Q: The target is an LTXXQ motif family protein from Aquaspirillaceae: MHGRMMGHMHAAMDPAKVDARLDKLKSALKLSNGQQAGWQRYADFVREQAKQHREQFDKMREQTPPTRAPERMERMSEHMQLRMKSMEAMKDETRRFYDTLTDTQKTAFDQAMPQPRHGKR
The starting binder is a nanobody: QVQLQESGGGLVQAGGSLRLSCAVSGSVSSIDEIGWYRQAPGKQREFVASITSGGSTEYRDSVKGRFTISRDNAKNTVYLQMNSLKPEDTAVYYCNAAEFDDFYGYPTEMYWGQGTQVTVSS

Folding the sequences together gives this model.
Amino acid sequence: MHGRMMGHMHAAMDPAKVDARLDKLKSALKLSNGQQAGWQRYADFVREQAKQHREQFDKMREQTPPTRAPERMERMSEHMQLRMKSMEAMKDETRRFYDTLTDTQKTAFDQAMPQPRHGKR
Amino acid sequence: QVQLQESGGGLVQAGGSLRLSCAVSGSVSSIDEIGWYRQAPGKQREFVASITSGGSTEYRDSVKGRFTISRDNAKNTVYLQMNSLKPEDTAVYYCNAAEFDDFYGYPTEMYWGQGTQVTVSS
């Protein structure tokens, strides 16, 4: 019952899931001692980005939703701009860390990453 | 692509109880958190309670011990049991559903229902 659709709801997107996903990825990578500092930088960056976005999202939920079309479009534009800035920074941090990995570790990294969504599954 | 339908609101005397329902339809598998918010006239919308896909719950301090959020996964419905109601609980109650990015955990989408009025008379 809970493991399929509810598993996606319970496993992927619980607010604590960033830490769980990072732990799973780290375990899959089997990092050497020389790679631990780079991992820590990457993981800390991911956590901080997720925290900042969650805080902004929670603030948005405590605002009256706009009902007029121009205001709705403004709200959507602001949200999309925040996502774009975060994805650009995440792209750079991901590349920096990824480039420190061996070919085997890169394969594990690629396999541990969820697929991009096409309208939340 | 997600629709939320609230029900169960009404007029009740102080000390009474109501049970709100939020039926979720559409792309239900994408929803990571469902919650209740309320808004009284002239005030900002405020958080009441939430439940995550993992079953974790959170409550506004002023409703702890009086309100209980729960879910029926087979029916894709979330409930808010409201006991020991006070006039200060009077508001339109809104269901909210939130999606987060699968990889980075960013909030990506939110959905609101149309609201159900709860009025607590003294």
Where do they meet?

A: The binder's CDR3 loop lies against target helices bearing H53, R54, F57 and R61. CDR1 and CDR2 reach toward target M13 and D14, and the framework meets target R61 through P65. Numbering runs sequentially along each chain, without an antibody scheme. All structures and binding effects here are computed, not measured.

Q: What does V to I at binder position 28 do?

A: It is predicted to be tolerated. In CDR1, V28 rests against target M5, while isoleucine finds no stable partner and the binder shifts. That contact seems dispensable, but with no gain, valine stays.

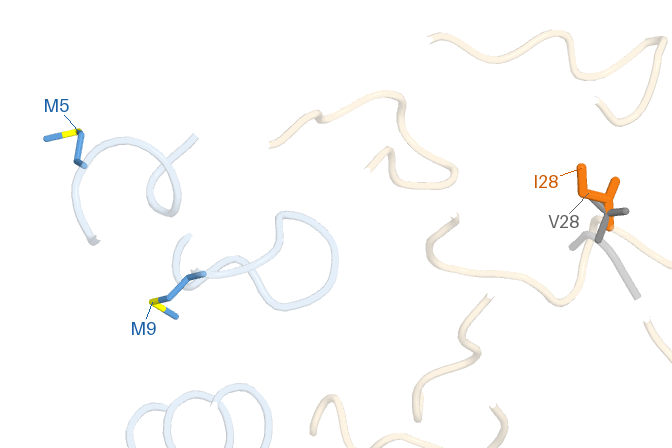
V to I at position 28 near target M5 and M9, with the old side chain gray, the new one orange and target residues blue. Each close-up shows one of several predicted models, with close polar atoms joined by dashes; only those that persist from model to model count as bonds in the text.

Q: And F to L at position 103, in CDR3?

A: This too is predicted to be tolerated. Leucine keeps phenylalanine's contacts with target M113 and P114 and adds R21 in a shifted pose, so an aromatic ring appears optional. The starting design remains the best so far.

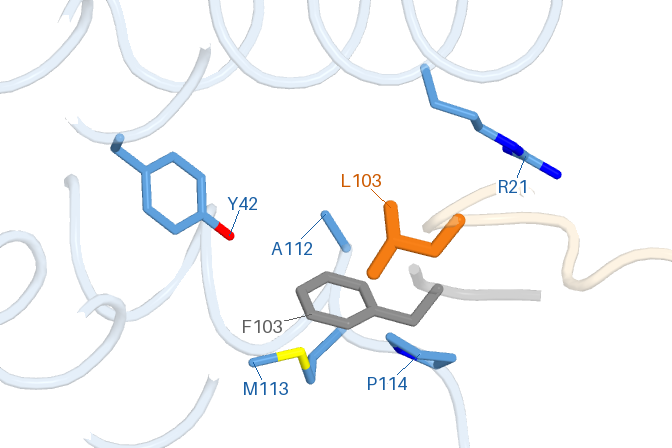
F to L at position 103, with target R21, M113 and P114.

Q: What about E to Y at position 33?

A: The change is predicted to be damaging and is dropped. E33, in CDR1, forms salt bridges with target R54 and R61, and the mutant has no reliable pose. Losing the negative charge between two arginines is a likely cause.

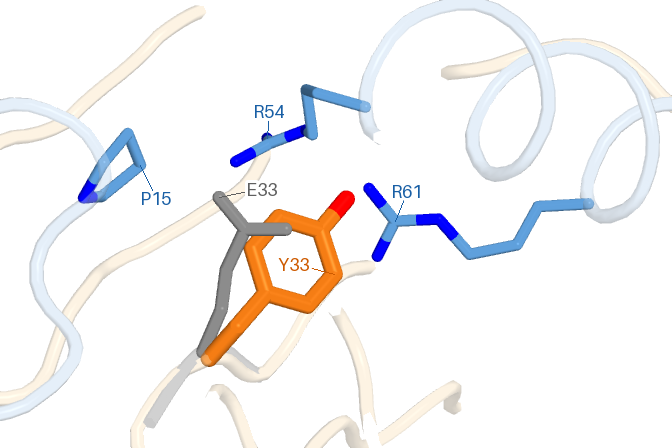
E to Y at position 33, laid onto the earlier pose, with target R54 and R61.

Q: T to W at position 52, in CDR2?

A: Tryptophan is predicted to be advantageous, making this the best design so far. Threonine hydrogen-bonds to target D14, whereas the ring lies against both M13 and D14. The binder shifts, bringing its Y37 and F47 into contact with target E62. Broader packing may outweigh the lost hydrogen bond.

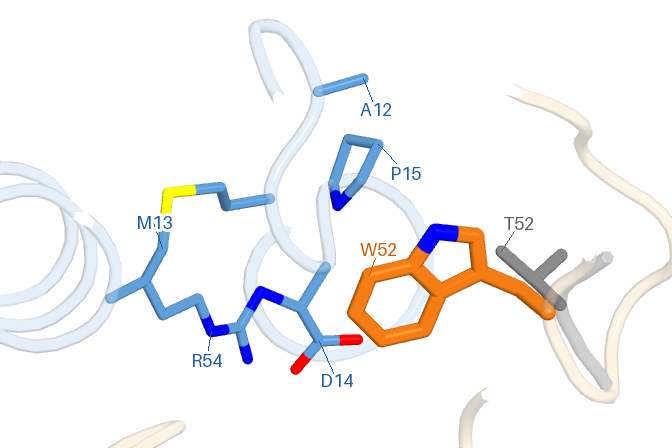
T to W at position 52, with target M13 and D14.

Q: Y to L at position 106?

A: This is predicted to be advantageous and is carried forward with W52. The CDR3 tyrosine touches target Q49, H53, R83 and S86. Leucine keeps H53 and trades the others for A50, M87 and M90, nonpolar neighbors that plausibly suit it. Binder Y104 also gains a hydrogen bond to target T94.

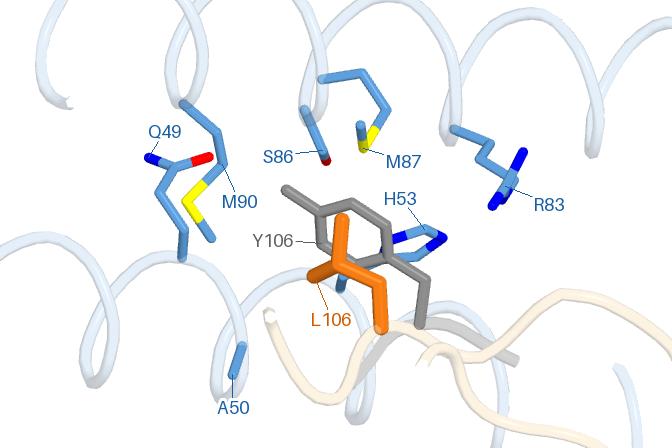
Y to L at position 106, with target A50, H53, M87 and M90.

Q: F to Y at position 100?

A: The added hydroxyl is predicted to be neutral, so phenylalanine stays. Both rings lie against target R54. Tyrosine adds a hydrogen bond to it but loses a backbone bond to target R117, perhaps an even trade.

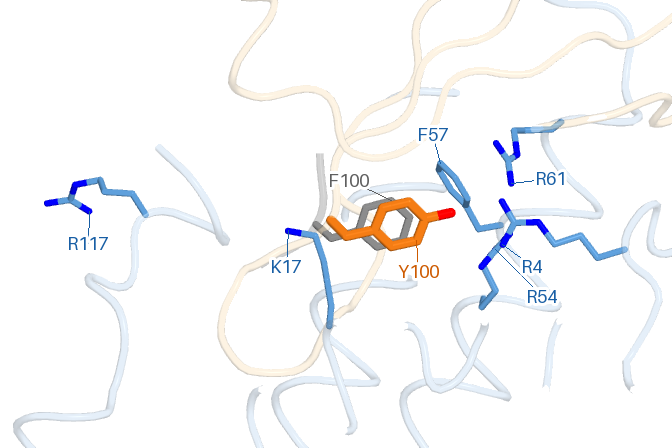
F to Y at position 100, with target R54 and R117.

Q: What about D to Q at position 101 together with F to D at position 103?

A: The pair is predicted to be severely damaging and is discarded. D101 only grazes target K17, R83 and R117, F103 rests on target M113, and the mutant yields no dependable pose. Placing a charge against methionine could be costly, but the two effects cannot be separated.

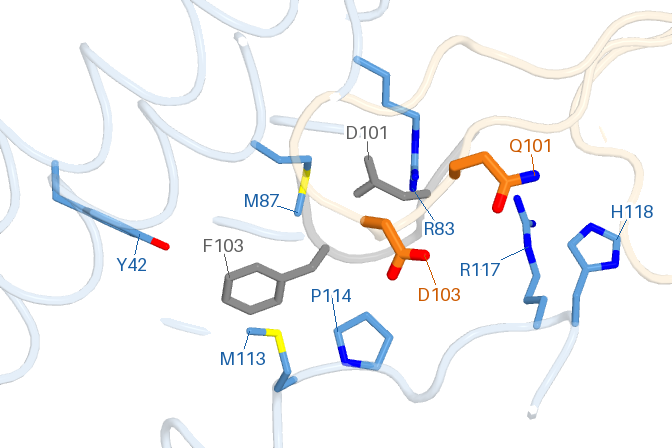
D to Q at position 101 and F to D at position 103, laid onto the earlier pose, with target R83, M113 and R117.

Q: N to D at position 96?

A: Aspartate is predicted to be damaging, so asparagine stays. N96 hydrogen-bonds to target R61, which aspartate hardly reaches despite its opposite charge. Binder M110 and W112 also lose their packing on R61, suggesting that the amide helps position this arginine.

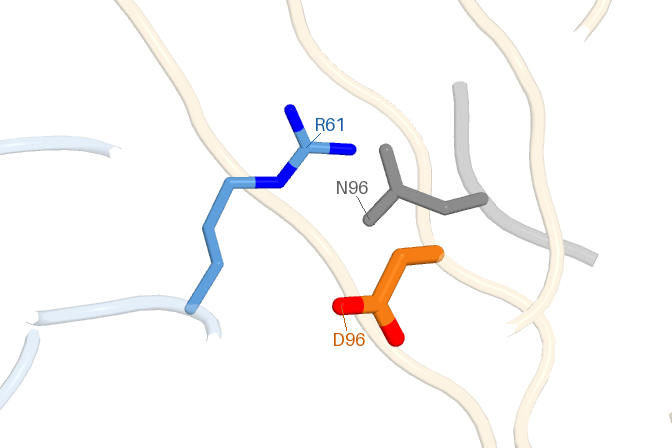
N to D at position 96, with target R61.

Q: D to S at position 101, alone?

A: It is predicted to be damaging and is not kept. Serine loses aspartate's faint contacts with target K17, R83 and R117, and binder L106 leaves target M90. Such light contacts explain little, though attraction to those positive residues may matter.

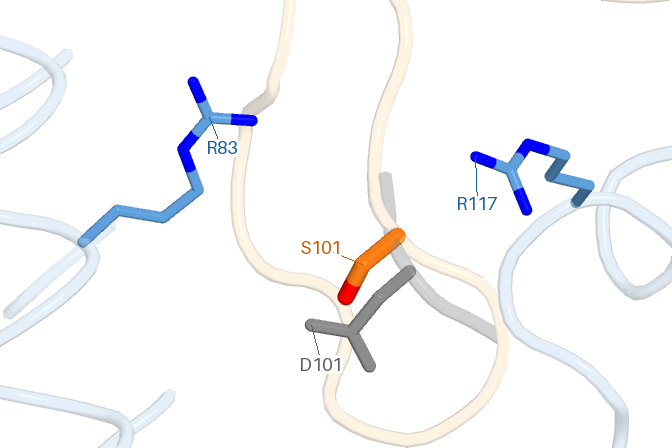
D to S at position 101, with target R83 and R117.

Q: E to G at position 109?

A: Removing this CDR3 side chain is predicted to be tolerated. Either residue only brushes target F57 and H79. Several binder links to target R117 vanish at no evident net cost. The best design so far is unchanged.

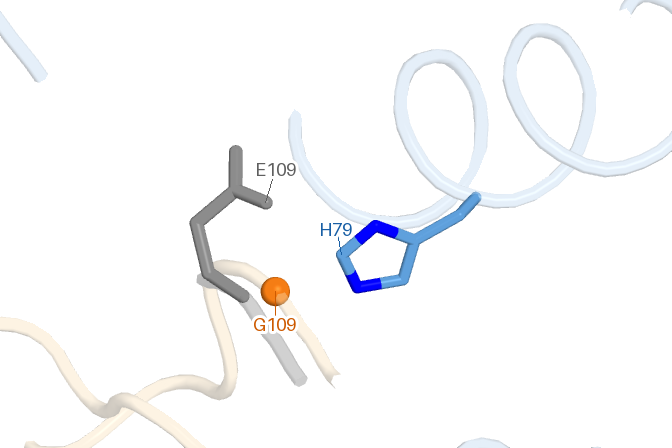
E to G at position 109, with target H79.

Q: D to Y at position 102?

A: This mutant is set aside, as the change is predicted to be severely damaging. Aspartate forms salt bridges with target R21 and R117, while tyrosine lies against target K17, V18 and A50 in a shifted pose. Binder Y104 loses target M87, M90 and T94, and binder E33 nears the like-charged target D58. The aspartate probably helps seat the whole loop.

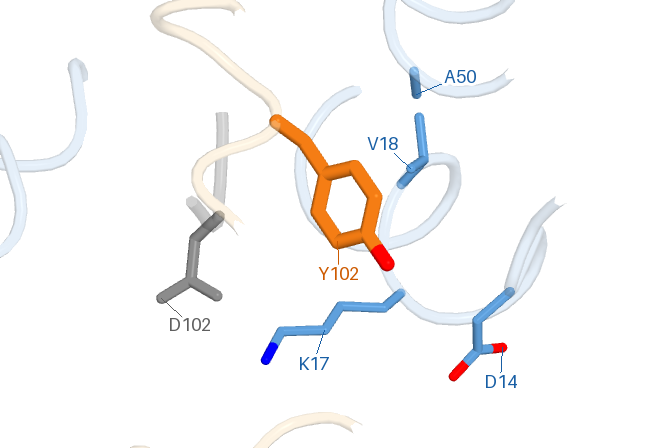
D to Y at position 102, with the old binder laid onto the new pose beside target K17, V18 and A50.

Q: M to F at position 110?

A: The ring is predicted to be tolerated, but methionine stays. Phenylalanine keeps target F57 and R61 and adds M60 and H79. The pose shifts and binder Y104 loses its bond to target T94, which may offset the extra packing.

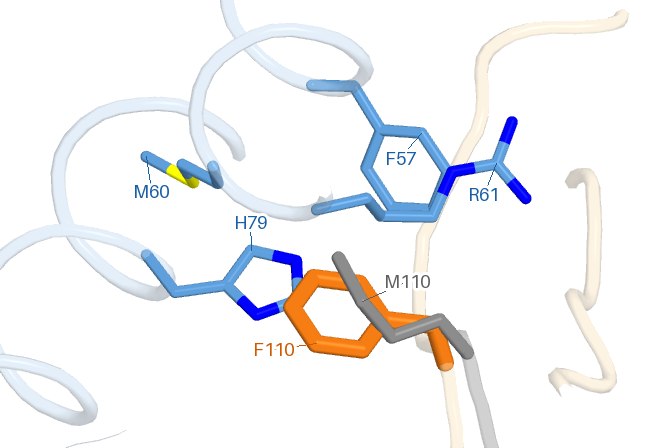
M to F at position 110, with target F57, M60, R61 and H79.

Q: E to V at position 109?

A: Valine is predicted to be neutral and is not adopted. Like glutamate, it sits at the fringe of target F57 and H79, so the charge seems to contribute little.

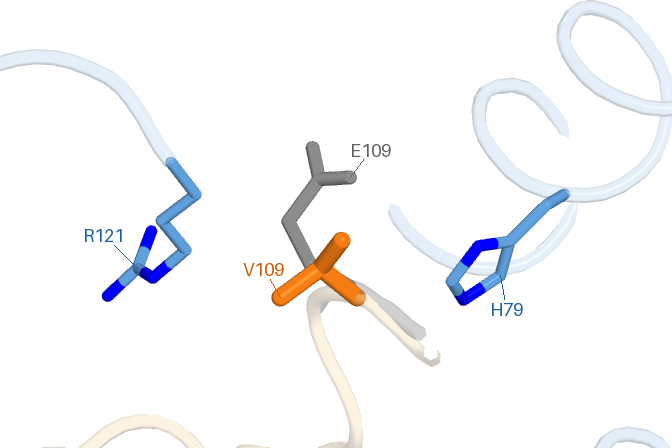
E to V at position 109, with target H79.

Q: S to N at position 30, in CDR1?

A: This is predicted to be tolerated, and serine stays. A glancing contact with target R117 becomes a backbone hydrogen bond, without evident benefit.

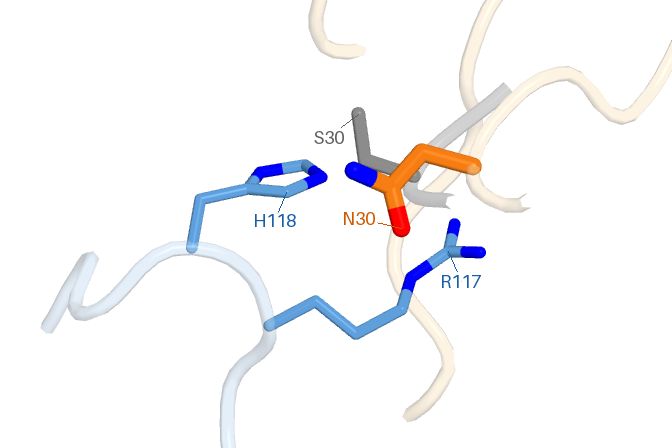
S to N at position 30, with target R117.

Q: D to H at position 32 together with Y to L at position 104?

A: Together they are predicted to be advantageous, giving a new best design so far. Histidine gives up aspartate's salt bridges with target K17 and R117 and rests on A16. Leucine keeps target V46 but loses tyrosine's contacts with M87, M90 and T94. The binder shifts, its W52 meeting target A16 and K17 and its E58 pairing with K17. That new fit may explain the gain, but neither change can be credited alone.

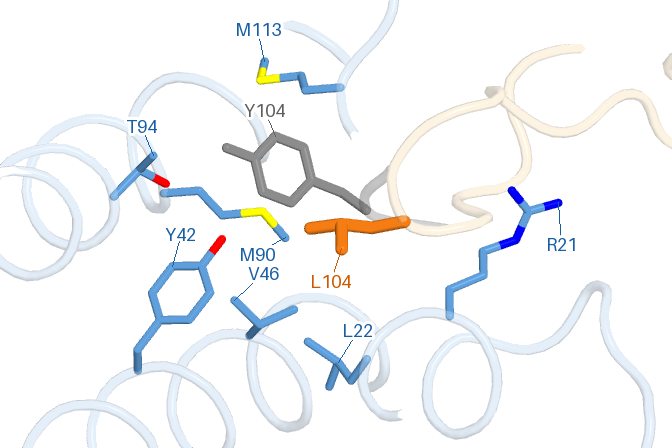
Y to L at position 104, with target V46, M90 and T94.

Q: E to L at position 109?

A: Leucine is predicted to be tolerated and is not carried forward. It reaches target M76, where glutamate only skims F57, H79 and R83, but binder L104 loses target V46. This position seems largely indifferent to its side chain.

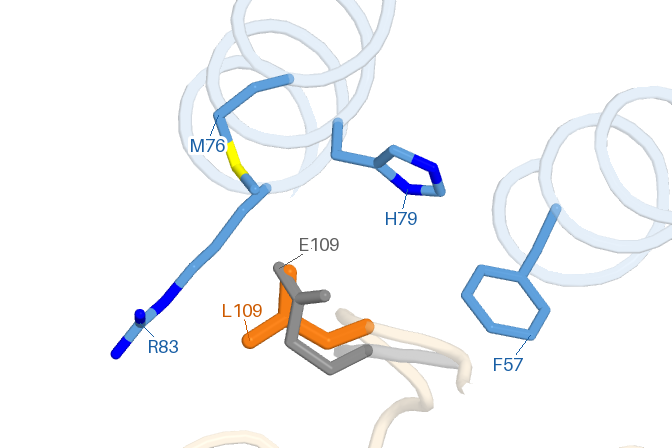
E to L at position 109, with target F57, M76, H79 and R83.

Q: L to F at position 104?

A: The change is predicted to be damaging, so leucine stays. Phenylalanine keeps target V46 and adds M90, but the pose shifts, and binder W52, G54 and E58 lose contacts with target K17 or D14. The larger ring may pull CDR2 out of place.

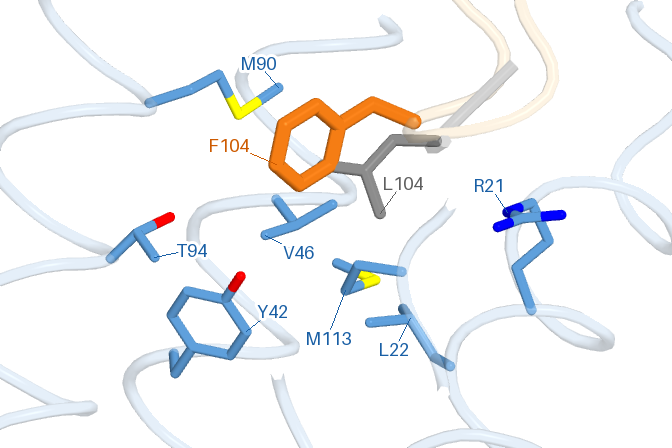
L to F at position 104, with target V46 and M90.

Q: W to F at position 52?

A: Phenylalanine is predicted to be advantageous and is kept. Tryptophan touches target D14, A16, K17 and R54, and phenylalanine only K17. However, the backbones of binder G55 and S56 now hydrogen-bond to target D14. The smaller ring may let CDR2 settle closer while still providing packing.

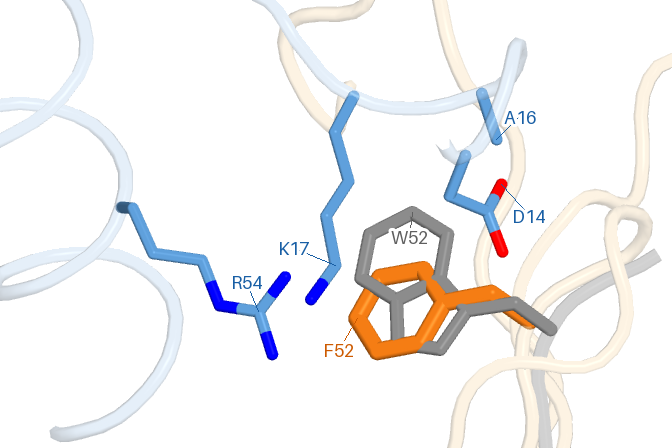
W to F at position 52, with target D14, A16, K17 and R54.

Q: Which design is best overall?

A: The one carrying H32, F52, L104 and L106, predicted to be far better than the start, with a confidently modelled interface.
Its sequence is: QVQLQESGGGLVQAGGSLRLSCAVSGSVSSIHEIGWYRQAPGKQREFVASIFSGGSTEYRDSVKGRFTISRDNAKNTVYLQMNSLKPEDTAVYYCNAAEFDDFLGLPTEMYWGQGTQVTVSS

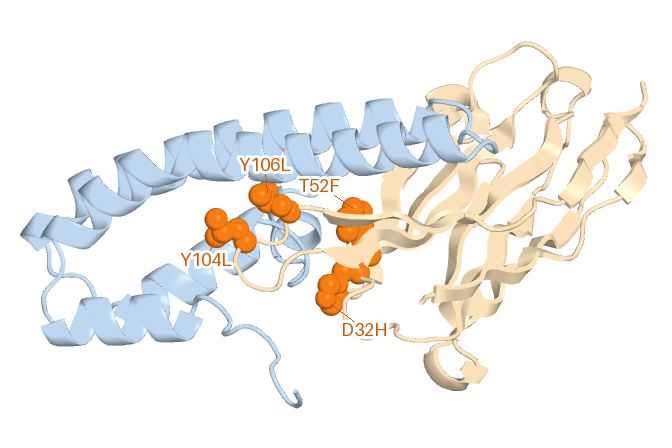
The final complex, with the target pale blue, the binder pale orange and side chains that differ from the start as orange spheres.

Q: What does this target want from a binder?

A: The predictions favor acidic residues at binder position 33, facing target R54 and R61, and at 101 and 102, near target R21, along with asparagine at 96 for target R61. They favor phenylalanine at 52 against target K17, with the CDR2 backbone bonding to target D14.

Elsewhere CDR3 does best with nonpolar side chains: leucine at 106 against target A50 and H53, leucine at 104 on V46 (adopted with histidine at 32), phenylalanine or leucine at 103 by M113 and P114, and methionine or phenylalanine at 110 on F57. Positions 28, 30 and 109 accept the changes tried.

The predictions disfavor tyrosine at 33 or 102, aspartate at 96, serine at 101, glutamine at 101 combined with aspartate at 103, and phenylalanine in place of leucine at 104.